Mutating a helical minibinder against a Streptococcus TIR domain-containing protein

A phenylalanine, placed where a loop turns into a helix, is the landmark of this site on a TIR domain-containing protein from Streptococcus. The site also includes a helix bearing an arginine and a loop that runs through proline, aspartate, cysteine and another phenylalanine. All structures and binding changes described here are computed, not measured.

The target sequence, which may be a single domain of the protein: MRLYLSKHQDRHQSLIETLDAYGIAYELVDFEQLKKEDVLEWMRLSPDCFAFLTPTCLIYKRRDNLPFSRFLDIIWDNRARSLRLPLIVDKGHVYPDVTLEDLRTFLPRELKAEKRQALKALLSV

The starting design, a 65-residue minibinder: GREEEIRRLERAVEILREITATLIDEAAEAISNGDGAAEDEFYSELLGSDGVYLRVKRRLAELRA

In the starting model, the binder's first helix lays Ile24 against target Met43 and Arg44, and Ala27 against the landmark, target Phe68. From the second helix, binder Glu39 and Tyr43 also meet Phe68, while the third helix rests Tyr53 on target Pro47 and Asp48. Each mutant is made from the current lead, initially this design, and compared with it. All mutations are in the binder.

Ser44→Asp, in the second helix, gives a better predicted binder. The serine has no steady contact with the target, whereas the aspartate forms a salt bridge with target Arg62. Placing a negative charge within reach of that arginine probably accounts for the gain. This mutant becomes the current lead.

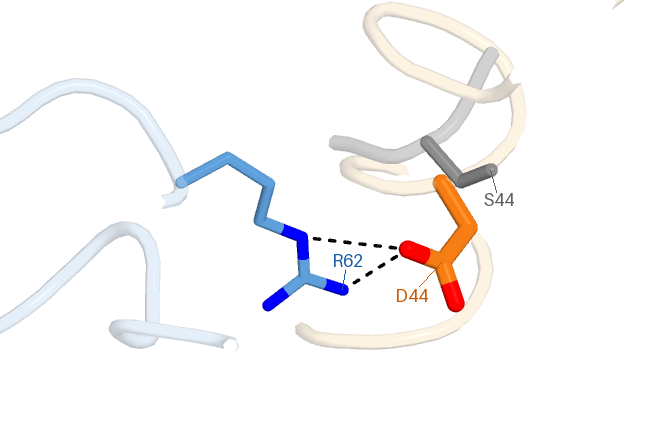
Ser44→Asp near target Arg62, with the old side chain in gray, the new one in orange and the target residue in blue. Throughout, dashed lines are the polar contacts of just the one model drawn; the text goes by what most predictions agree on, which may be fewer bonds.

Ala27→Leu + Asp44→Asn is expected to bind about as well as the current lead. Leucine lies against target Phe68, as alanine does, while the neutral asparagine gives up the salt bridge to target Arg62. Binder Asp50 also comes to touch target Phe50. A gain from the larger hydrophobic side chain might offset the lost charge pair, but the two effects cannot be separated. The lead is unchanged.

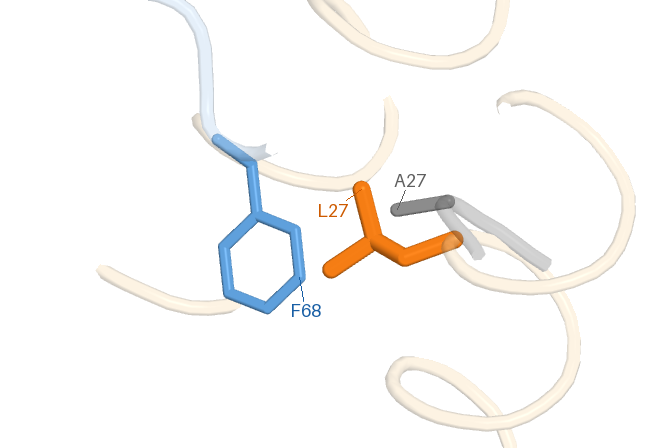
Ala27→Leu beside target Phe68.

Thr22→Ile + Ala27→Leu, both in the first helix, is expected to be a stronger binder. Position 22 makes no lasting target contact with either side chain, and position 27 stays on target Phe68. Leucine may cover the aromatic ring more fully, and isoleucine generally suits a helix better than threonine, though neither mutation is tested alone. Both are carried forward with Asp44 in the new lead.

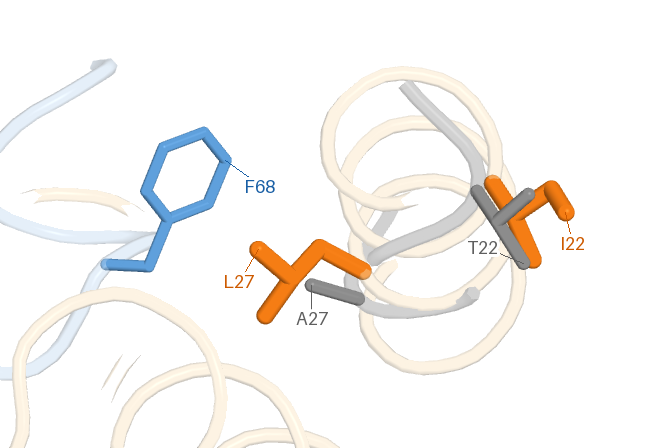
Thr22→Ile + Ala27→Leu, shown with target Phe68.

Leu47→Arg makes a much poorer predicted binder. This second-helix leucine sits against target Phe50 and Lys61, and the arginine finds no steady partner. A positive group is likely a bad substitute for nonpolar packing, particularly next to a lysine. The first helix's contacts change too, with binder Val13 leaving target Pro47.

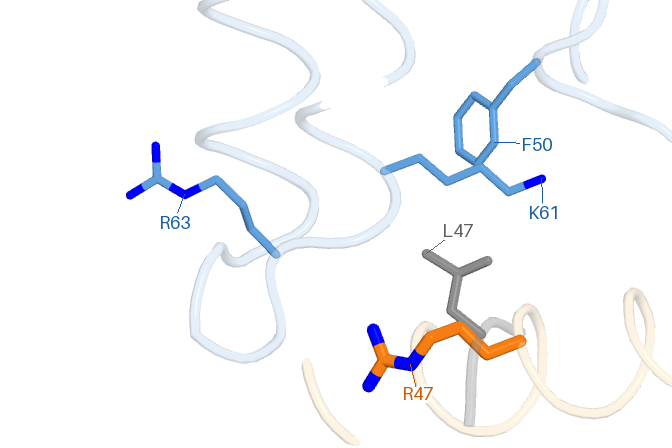
Leu47→Arg with target Phe50, Lys61 and Arg63.

With Ala21→Ser + Glu39→Asp, the design is expected to be a far weaker binder. In the lead, binder Ala21 touches target Arg44, and binder Glu39 hydrogen-bonds to the backbone of target Phe68 and Ser69 and to the Ser69 side chain. The mutant cannot be placed reliably on the target, so its contacts are unknown, and this pair alone does not show which mutation is responsible.

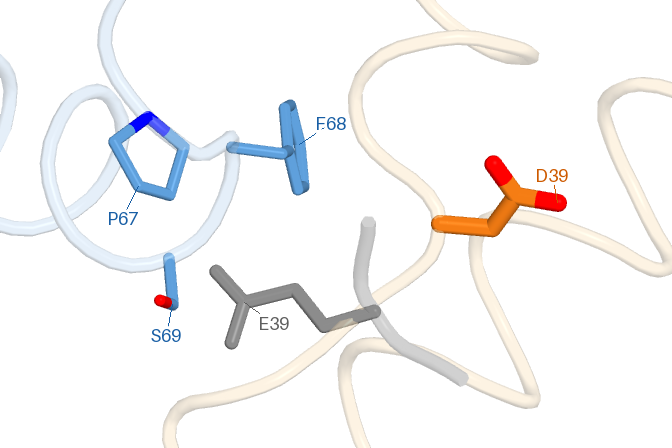
Glu39→Asp beside target Pro67, Phe68 and Ser69.

Glu39→Lys is a far poorer predicted binder, with no dependable bound arrangement. The glutamate meets target Phe68 and Ser69 at the start of a helix, where free backbone NH groups typically welcome a negative hydrogen-bond acceptor. Lysine is positive and cannot accept those bonds, which plausibly explains the loss.

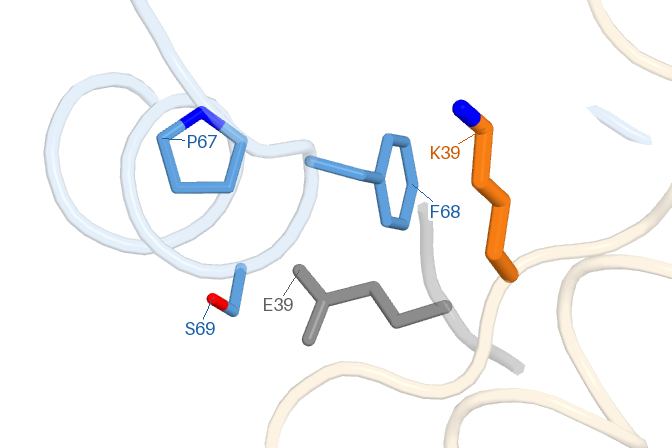
Glu39→Lys laid onto the lead's pose, with target Pro67, Phe68 and Ser69.

Leu46→Ser, in the second helix, is expected to bind much more weakly. The leucine rests on target Cys49, while the serine mutant has no trustworthy position on the target. A small polar side chain probably leaves this nonpolar spot uncovered, and it may also loosen the binder's own helical packing.

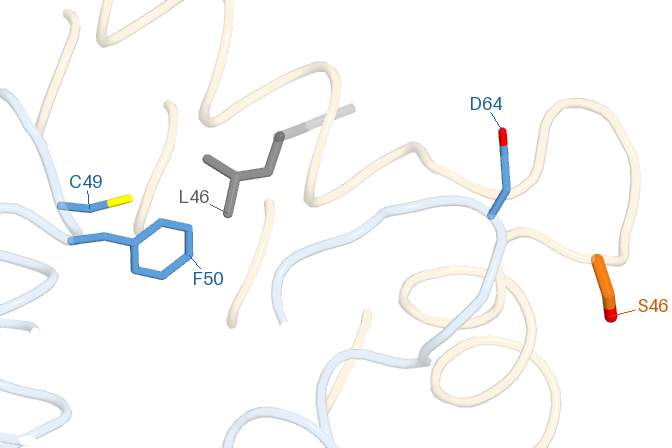
Leu46→Ser overlaid on the lead's pose, near target Cys49, Phe50 and Asp64.

Arg17→Asn also yields a much poorer predicted binder. From the first helix, the arginine hydrogen-bonds to the backbone of target Arg44 and stretches along target Leu45, Ser46 and Pro47. Asparagine can donate hydrogen bonds but is presumably too short to span this stretch. How the mutant would sit on the target is left uncertain.

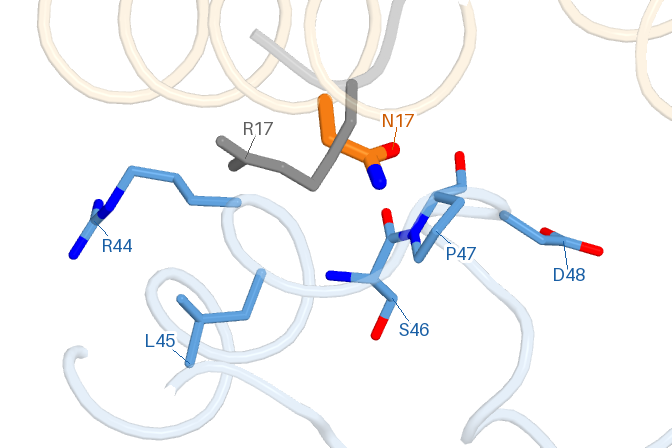
Arg17→Asn placed on the lead's pose, alongside target Arg44 through Asp48.

Glu39→Asp + Asp50→Arg leaves predicted binding about the same, and the lead stays. Here binder Asp39 keeps the glutamate's hydrogen bonds to target Phe68 and Ser69, and it leans on target Pro67 and Phe68. Binder Asp50, in a loop, has no steady contact in the current lead. Its replacement forms a salt bridge with target Asp48 and touches target Phe50, but also approaches the positive target Lys61.

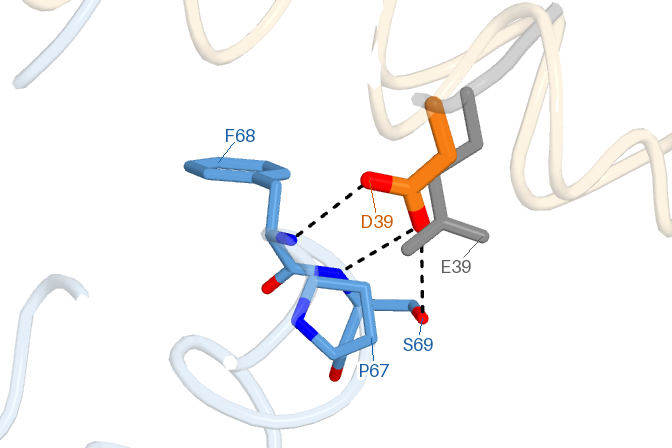
The Glu39→Asp mutation of this pair, with target Pro67, Phe68 and Ser69.

Asp50→Arg alone is neither a better nor a poorer predicted binder, and it is not kept. The arginine again pairs with target Asp48 and lies against target Phe50. Repulsion from target Lys61 may cancel the benefit, as may the loss of binder Val13's contact with target Pro47. A new salt bridge need not help where the target presents both charges close together.

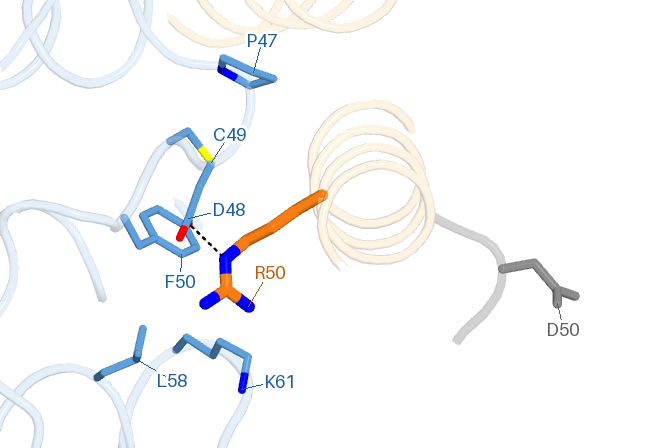
Asp50→Arg near target Asp48, Phe50 and Lys61, with the lead laid onto the mutant's pose.

Glu39→Asp + Gly48→Ala is expected to be a weaker binder. Binder Asp39 retains the hydrogen bonds to target Phe68 and Ser69, and binder position 48 has no regular contact before or after. Alanine could restrict a loop shape that glycine allows, but the contacts do not clearly explain the decline or assign it to either mutation.

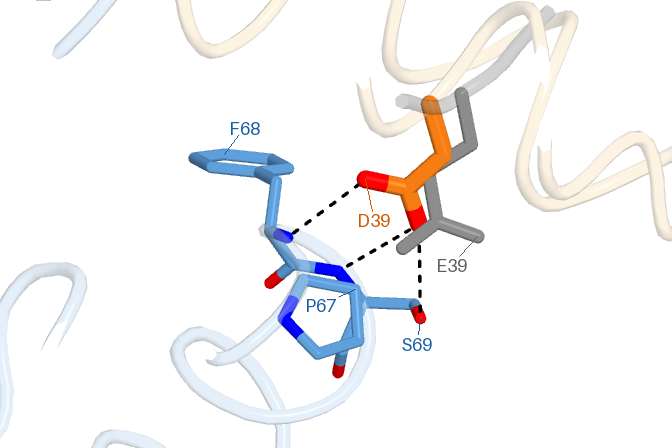
Glu39→Asp and the target segment Pro67, Phe68 and Ser69.

Tyr53→Phe, in the third helix, produces a poorer predicted binder. In the current lead the tyrosine nestles against target Cys49, Phe50 and Lys61, whereas the phenylalanine lies on target Pro47 and Asp48. The hydroxyl may help favor the first placement, although no hydrogen bond from it to the target is seen.

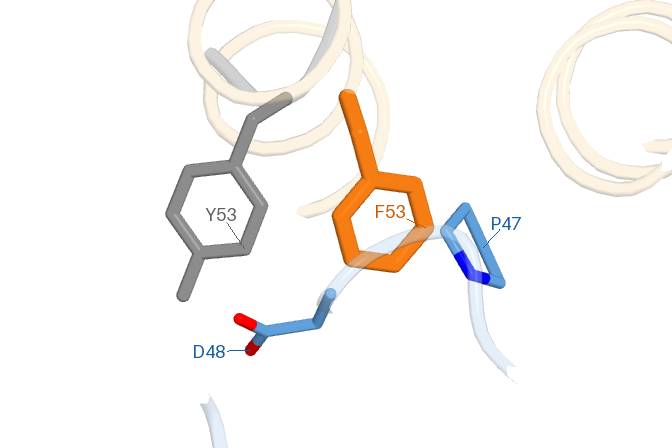
Tyr53→Phe by target Pro47 and Asp48, with the lead superimposed on the mutant's pose.

Glu39→Asp by itself is expected to be a much weaker binder, and no reliable complex emerges. This mutation could therefore account for the loss in the earlier pair with Ala21→Ser. Yet aspartate does reach target Phe68 and Ser69 in other mutants, and alongside Asp50→Arg it carries no evident cost. The shorter side chain perhaps makes those hydrogen bonds more dependent on the rest of the binder.

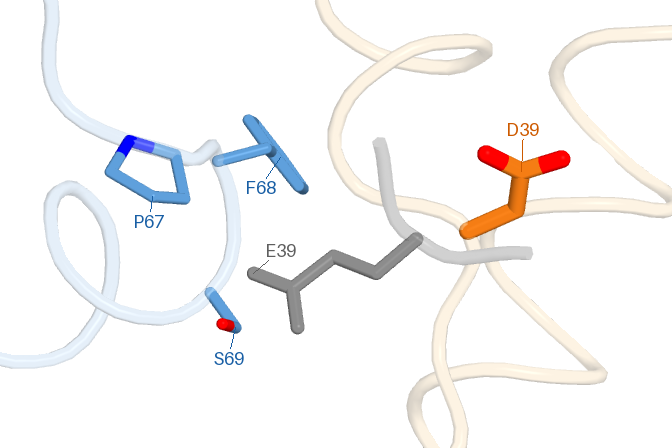
The single mutation Glu39→Asp, with target Pro67, Phe68 and Ser69.

Tyr43→Asp gives a far poorer predicted binder. The second-helix tyrosine covers target Pro67 and Phe68, whose rings are natural partners for an aromatic side chain. The mutant has no convincing bound position, probably because a small charged group cannot replace that broad nonpolar contact.

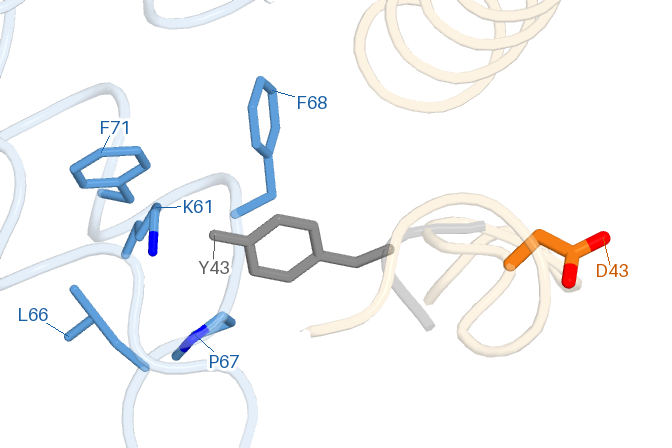
Tyr43→Asp laid onto the lead's pose, near target Leu66, Pro67, Phe68 and Phe71.

For Glu29→Arg + Asp50→Arg, expected binding is essentially unchanged, and neither mutation is retained. Position 29, in the first helix, has no steady target partner with either charge. Binder Arg50 again sits between attraction to target Asp48 and repulsion from target Lys61. Binder Asp44 regains its salt bridge to target Arg62, which is not steady in the current lead, without a net benefit.

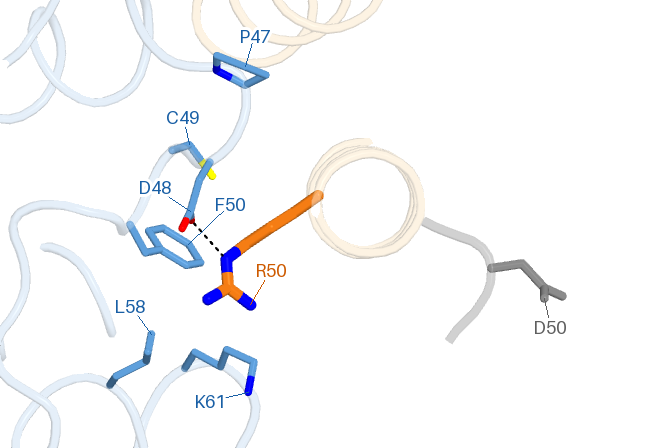
Asp50→Arg with target Asp48, Phe50 and Lys61, the lead overlaid on the mutant's pose.

Gly36→Ala + Asp50→Arg is a comparable predicted binder to the lead, which stays in place. Alanine usually stabilizes a helix relative to glycine, but neither engages the target from this second-helix position. Binder Arg50 repeats its salt bridge to target Asp48, its contact with target Phe50 and its approach to target Lys61, so the alanine seems to add little.

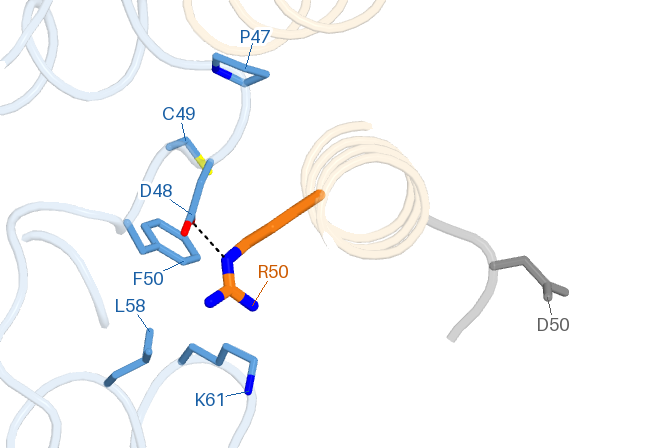
Asp50→Arg among target Asp48, Phe50 and Lys61, with the lead fitted onto the mutant's pose.

Val56→Leu is expected to be a much weaker binder. The third-helix valine touches target Pro47, but leucine, despite being larger, holds no steady contact. Binder Tyr53 also loses target Cys49 and Phe50, and binder Arg17 loses its hydrogen bond to the target Arg44 backbone. The different shape likely disturbs the fit around this target loop.

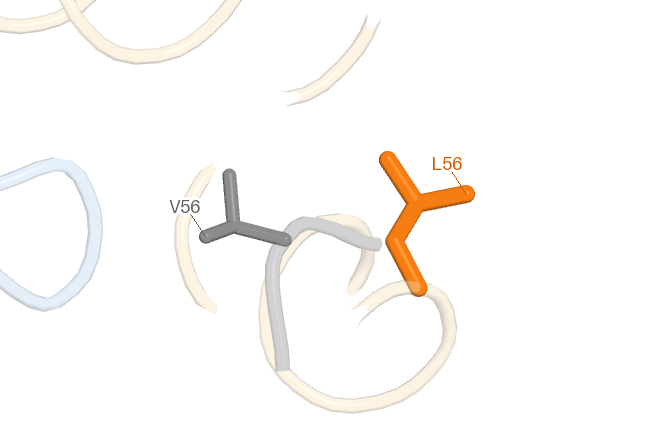
Val56→Leu, with the lead laid onto the mutant's pose and no target residue near enough to draw.

The best design overall carries Thr22→Ile + Ala27→Leu + Ser44→Asp. It is a far better predicted binder than the starting design, and its interface is modelled with confidence.

Its sequence: GREEEIRRLERAVEILREITAILIDELAEAISNGDGAAEDEFYDELLGSDGVYLRVKRRLAELRA

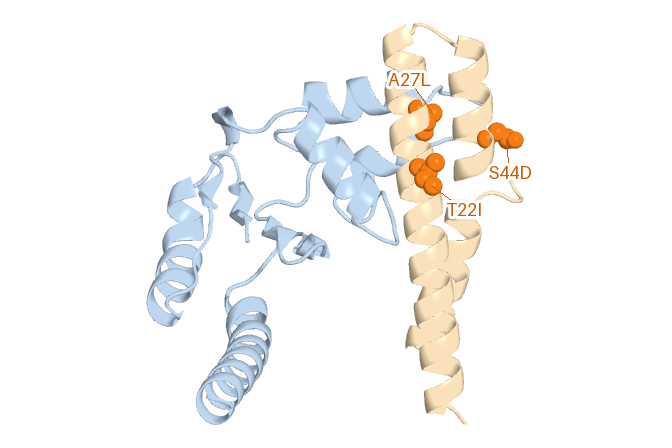
The whole final complex, with the target pale blue, the binder pale orange and binder Ile22, Leu27 and Asp44 as orange spheres.

The predictions favor a binder that surrounds target Phe68 with nonpolar side chains, here Leu27, Ile31 and the aromatic Tyr43, and offers a carboxylate to the backbone of target Phe68 and Ser69. Glutamate at binder position 39 does this more dependably than aspartate. Binder Leu27 is favored together with Ile22. An aspartate at binder position 44 is favored too, although its salt bridge does not persist in the final model.

Along the target stretch from Arg44 to Phe50, the predictions favor a long arginine at binder position 17, leucines at 46 and 47, tyrosine at 53 and a compact valine at 56. Binder Ile24 adds nonpolar contact, and binder Asp25 and Lys57 pair with target Arg44 and Asp48 respectively, though these positions are not varied. Arginine at binder position 50 brings no predicted advantage. The changes to avoid in the binder are a positive charge at 39 or 47, small polar or charged replacements at 43 and 46, a short side chain at 17, and even the seemingly mild swaps to phenylalanine at 53 and leucine at 56.